Student: A lone phenylalanine sits among the leucines, isoleucines and charged residues of a mostly helical site on our target, a putative transcriptional regulator from Bacillota.

The target sequence, which may be a single domain, is: MLPNVFFFLQTKETVKFLNANDNIYAGLQKMRMYHYSAMPVINDQGHYLGSVREGDFLWYLVDHPDKREAELRKLPLRTLVHKNFIKACRTDVDIDQLFQMSLDQNFVPIVDDRNIFIGIVTRRSIIAYLLNQARKIEPYVSERLAQEEMQS

The starting minibinder, with 81 residues in three helices, is: MKKYTREELRELLRASEAALAAMREGGSEAAKLEAEIIVLETYIADGVSFLEVVDDPEMIEDITELIEHYSKLLARLEAQS

What kind of evidence do we have?

Tutor: Every structure and outcome here is computed, with no experiment behind it. Each variant is compared with the parent, meaning the best design so far, and mutations are always in the binder.

Student: What happens with F50W+D62T?

Tutor: It is predicted to be severely damaging. In the parent, F50 on helix 2 nestles among target S102, L103, R123, I126, I127 and L130, while D62 on helix 3 touches target L131. The variant has no reliable placement on the target. Tryptophan may be too large for that pocket, but the two mutations cannot be separated.

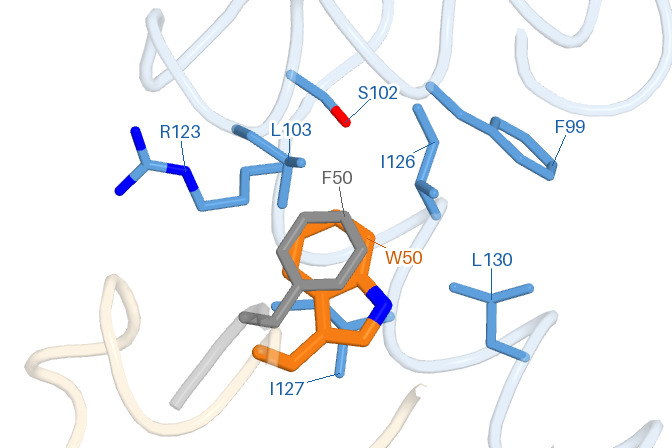
F50W beside target F99, L103, R123, I126, I127 and L130, with the old side chain gray, the new one orange and target residues blue. Only one of the repeated predictions is pictured each time, with dashes for its possible hydrogen bonds; the text goes by what most predictions agree on, which may be fewer bonds.

Student: And Y43P+D56W?

Tutor: The modelled interaction gets far weaker. The parent's Y43 lies against target Q133 and A134, and its loop residue D56 forms a salt bridge with target R124. The variant's docking is uncertain. Proline could disrupt helix 2 and tryptophan cannot pair charges, so either may be responsible.

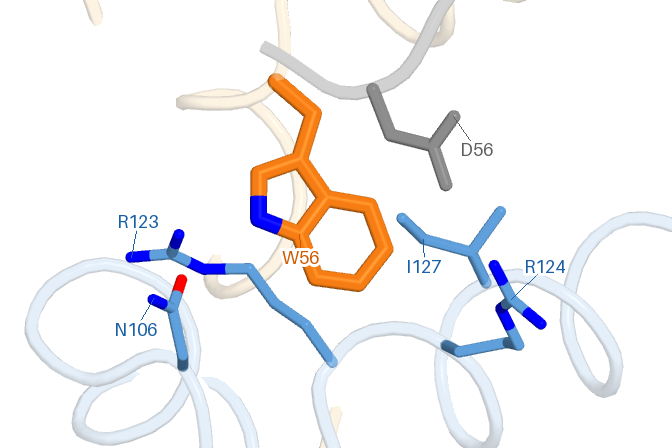
D56W, overlaid on the parent's pose, near target N106, R123, R124 and I127.

Student: What does R6E do?

Tutor: It is predicted to be harmful. R6 on helix 1 hydrogen-bonds to target Q100, rests against Q100 and L103, and pairs with D104. Glutamate gives up those contacts and puts a negative charge near target D104, probably turning attraction into repulsion.

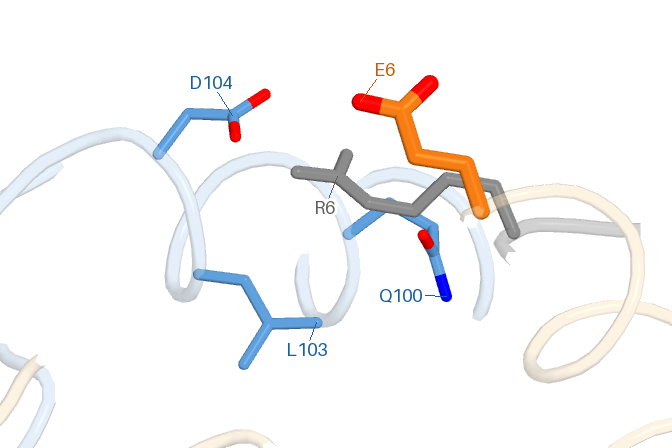
R6E with target Q100, L103 and D104.

Student: How about R10W?

Tutor: That variant is less likely to bind, by the model. R10 on helix 1 touches target D96, and tryptophan keeps that contact while reaching Q100. Elsewhere, binder Y43 gains target L130 and binder Y70 loses packing against E138. The contacts give no clear explanation, though a positive charge may suit the acidic D96 better.

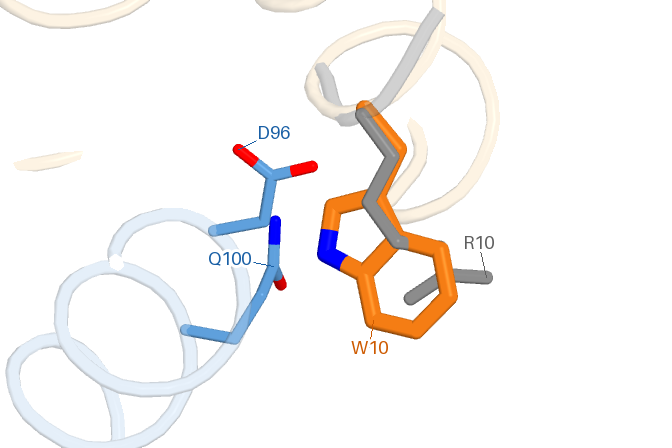
R10W with target D96 and Q100.

Student: What comes of V53S+Q80R?

Tutor: The prediction is a much weaker interaction. The parent's V53 meets target R123 through packing and a backbone hydrogen bond, and its Q80, at the end of helix 3, touches target E148. The model cannot place the variant with confidence. Losing valine's nonpolar surface may matter, but neither mutation is isolated.

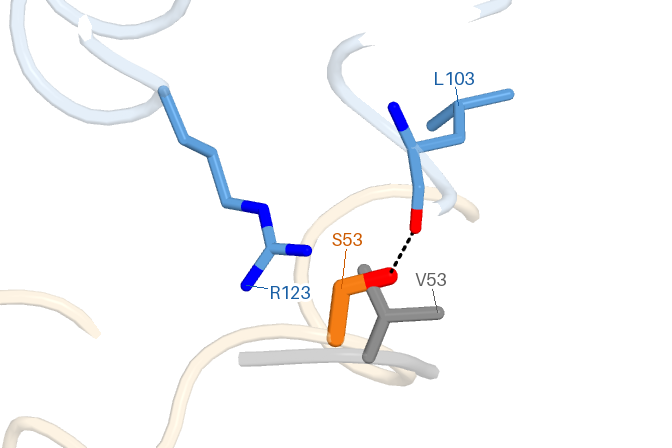
V53S with target L103 and R123.

Student: How does K32W fare?

Tutor: It is predicted to be damaging. K32 on helix 2 only grazes target R144, whereas tryptophan lies against target Y140. Binder L13 also gains target F99, and binder Q80 a hydrogen bond to E148. These gains do not explain the result, which shows that added contacts need not improve a design.

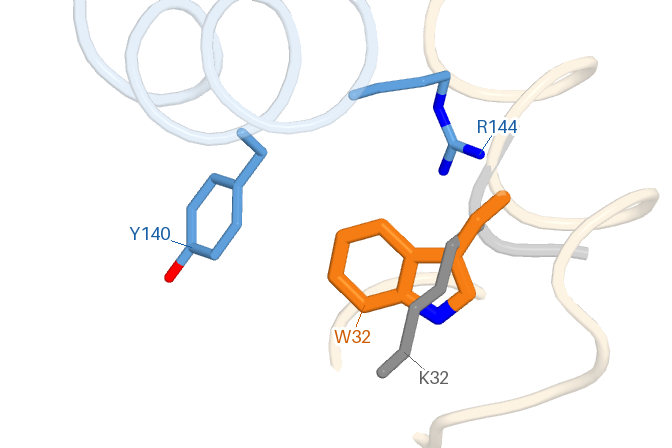
K32W with target Y140 and R144.

Student: What about L9K+E29D?

Tutor: The modelled interaction gets weaker. Binder position 9 only skims target Q100 and L103 with either side chain. On helix 2, E29 has a salt bridge to target R144 that aspartate loses, presumably because it is shorter. Binder R6 also loses touch with target L103 and the backbone of Q100, so both mutations may contribute.

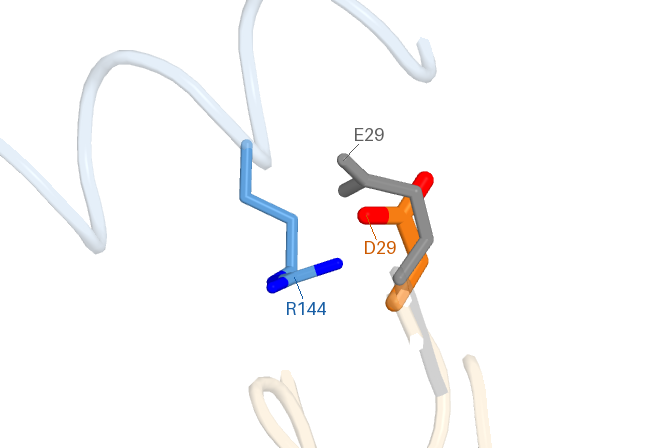
E29D with target R144.

Student: And E36Q+Q80A?

Tutor: This pair is predicted to be tolerated, with no real gain, so the parent stays. E36 on helix 2 lies against target V141 and R144 and forms a salt bridge with the latter, while glutamine offers just a hydrogen bond to R144. Alanine at binder position 80 still touches target E148. Neither original side chain seems essential in this combination.

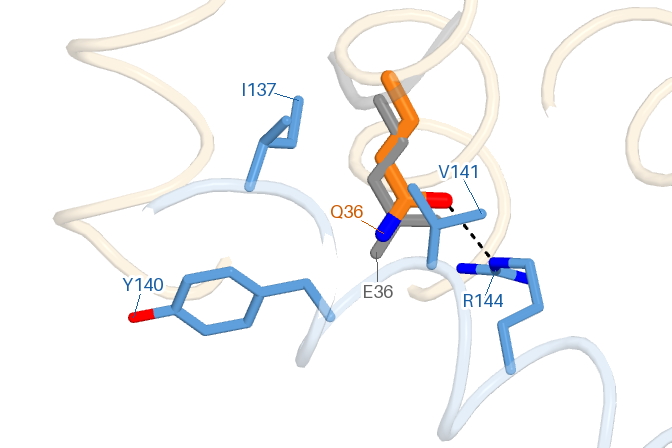
E36Q with target I137, Y140, V141 and R144.

Student: Where does R6Q+L73Y land?

Tutor: By the model, it is far less likely to bind. Glutamine keeps contact with target Q100, but loses L103 and trades the D104 salt bridge for a hydrogen bond. On helix 3, L73 touches target V141, and tyrosine adds E138 and L145. However, binder H69 and Y70 lose packing against E138, as does binder L77 against L145. The lost charge fits the R6E result, and the ring may also crowd its neighbours.

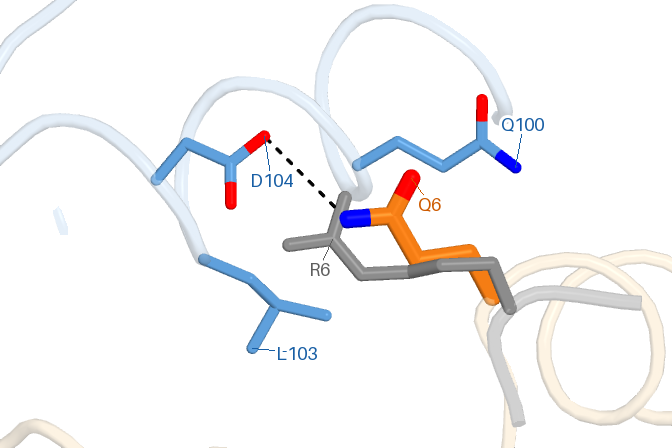
R6Q with target Q100, L103 and D104.

Student: What happens with I37K+V54D?

Tutor: It is predicted to be highly advantageous, and it becomes the parent. In the loop after helix 2, V54 hardly reaches target R123 and I127, whereas aspartate forms a salt bridge with R123. Binder position 37 has no lasting target contact before or after. Elsewhere, binder L13 gains target F99, and binder L20 and V39 replace Y43 against target Q133. The new charge pair is the likeliest explanation, although I37K could contribute indirectly.

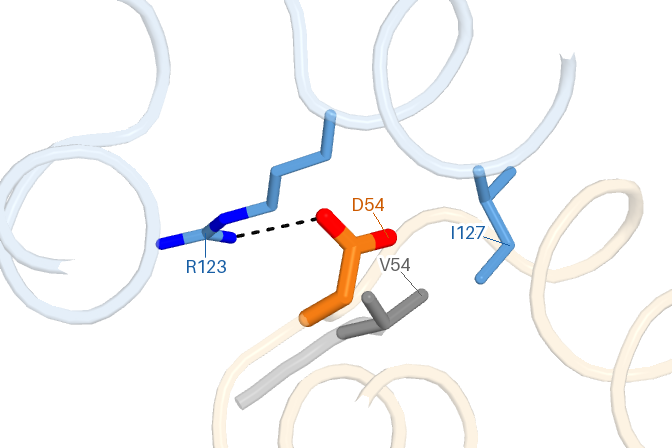
V54D with target R123 and I127.

Student: What does V53I do to this parent?

Tutor: It weakens the modelled interaction. Valine and isoleucine both touch target L103 and R123, so the contacts do not reveal why. Even an extra methylene group can apparently carry a cost.

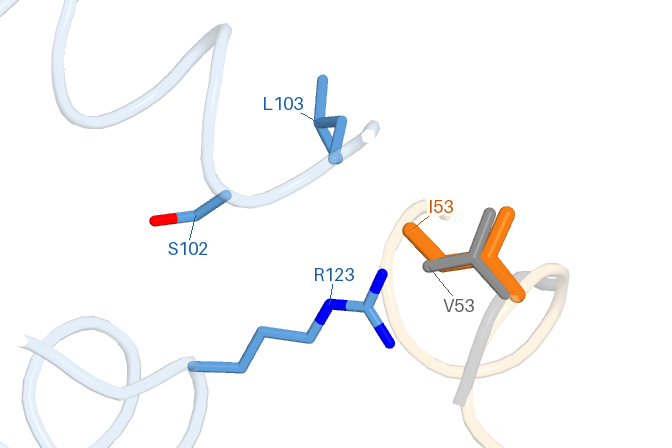
V53I with target S102, L103 and R123.

Student: How about D56T+L77N?

Tutor: Together they are predicted to be very harmful. The parent's D56 pairs with target R124, and its L77 on helix 3 covers target V141 and L145. No trustworthy arrangement emerges for the variant. One mutation removes a charge and the other puts a polar amide on a greasy patch, and either could account for the result.

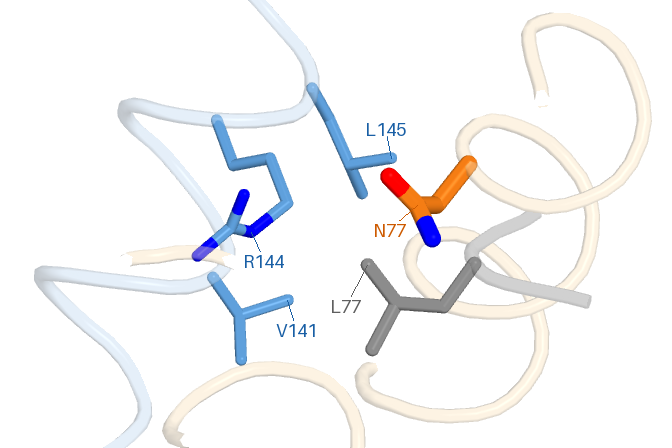
L77N, overlaid on the parent's pose, near target V141, R144 and L145.

Student: And R24W+L73F?

Tutor: Binding becomes much less likely, by the model. R24 on helix 1 has no persistent target contact, while binder L73 sits against target E138 and V141. The variant's position is too uncertain to read new contacts. Both variants with an aromatic residue at 73 fare badly, hinting at limited room, but each carries another mutation.

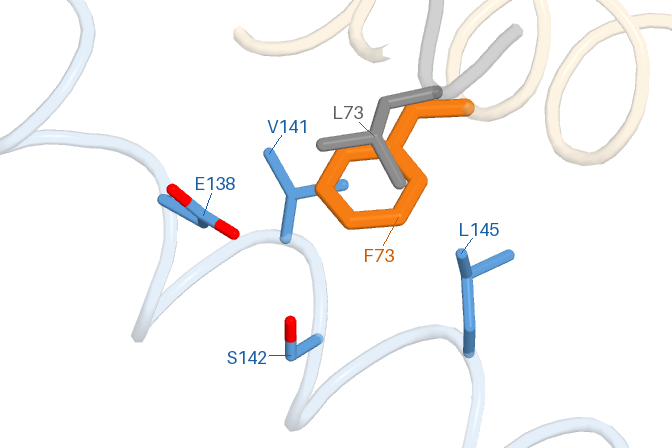
L73F with target E138, V141, S142 and L145.

Student: What comes of D46Y?

Tutor: The modelled interaction gets stronger, and this mutation joins I37K+V54D in the parent. D46 on helix 2 touches target L130. Tyrosine keeps that contact and reaches target F99, the site's lone phenylalanine. An aromatic ring probably suits these nonpolar neighbours better than a carboxylate, which is costly to take out of water.

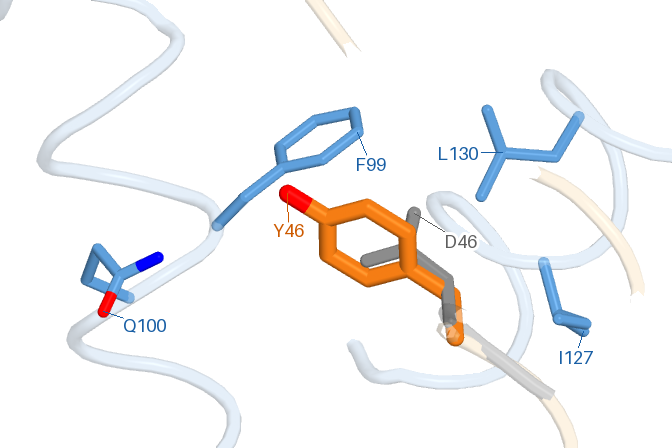
D46Y with target F99, Q100, I127 and L130.

Student: How does D62E fare?

Tutor: It is predicted to be harmless but no better, so it is not kept. In this parent, D62 makes no stable target contact, while the longer glutamate forms a salt bridge with target R124. Binder D56 already pairs with that arginine, so another partner may add little.

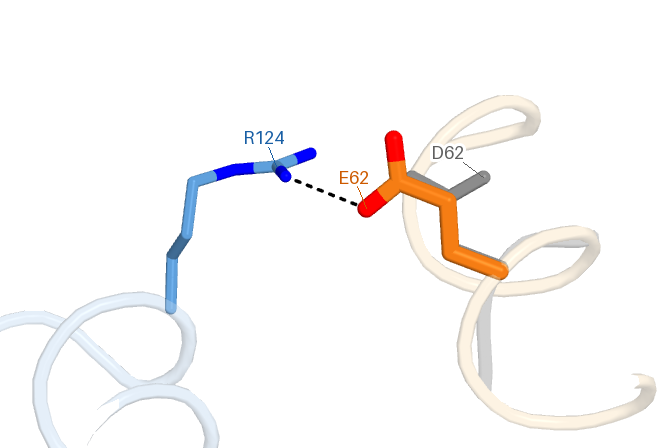
D62E with target R124.

Student: What about Y46E+Q80L?

Tutor: That combination is predicted to be heavily damaging. Glutamate still touches target F99 and L130, and leucine adds target L145 to glutamine's contact with E148. Returning an acid to the nonpolar patch is a plausible cause, consistent with D46Y, although Q80L may share the blame.

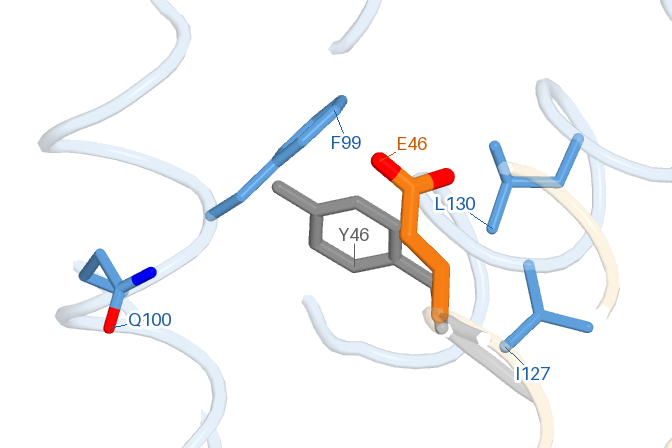
Y46E with target F99, Q100, I127 and L130.

Student: And L77W?

Tutor: The modelled interaction is essentially unchanged, and the parent stays. Leucine touches target V141 and L145, while tryptophan keeps only V141. Binder L40 and Y43 gain target A134, and binder D62 pairs with R124, perhaps offsetting the loss.

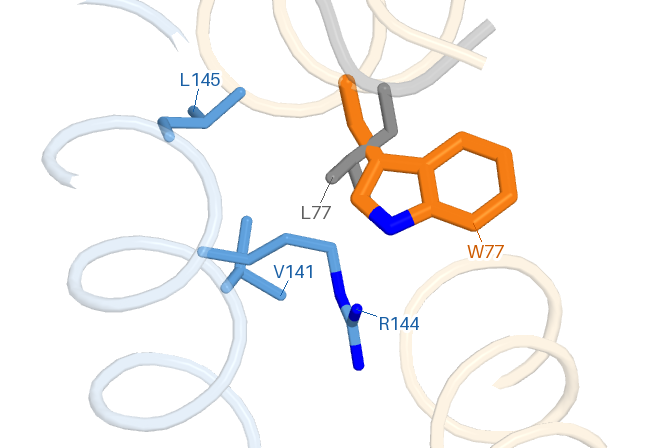
L77W with target V141, R144 and L145.

Student: Which design is best overall?

Tutor: The one carrying I37K+D46Y+V54D. Its interface is confidently modelled, and it is predicted to be far more likely to bind than the starting design.

Its sequence is: MKKYTREELRELLRASEAALAAMREGGSEAAKLEAEKIVLETYIAYGVSFLEVDDDPEMIEDITELIEHYSKLLARLEAQS

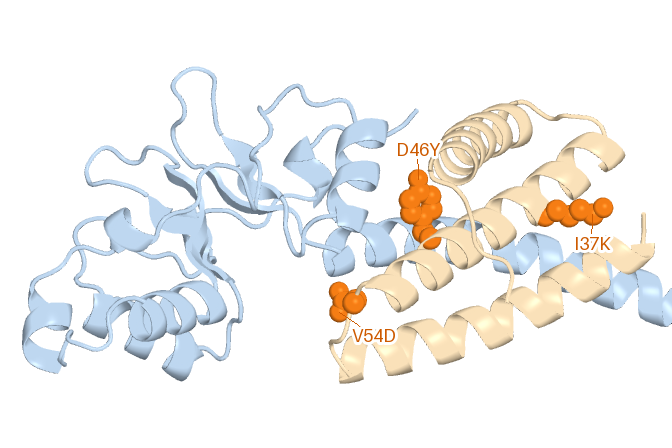
The whole final complex, with the target pale blue, the binder pale orange and the side chains that differ from the start as orange spheres.

Student: So what does this target want from a binder?

Tutor: The predictions favor a nonpolar core with complementary charges around it. In the core, they favor tyrosine at binder position 46, against target F99 and L130, the only improvement traced to a single mutation. Nearby, the best design keeps F50 in the pocket around target L103, I126 and I127, Y43 against target L130 and L131, and valine at 53. Along helix 3, binder L73 and L77 cover the stretch around target V141 and L145, and position 77 also accepts tryptophan.

Around that core, they favor arginine at binder position 6 for target Q100 and D104, and arginine over tryptophan at 10, beside target D96. Acids at binder positions 54 and 56 face target R123 and R124, and glutamate at 29 reaches target R144, though the support for these acids comes from paired mutations.

The predictions argue against an acid at binder position 6 or 46, tryptophan at 32 and isoleucine at 53. With less certainty, since these mutations never appear alone, they also disfavor proline at 43, a larger ring at 50, aromatics at 73 and polar side chains at 53 or 77.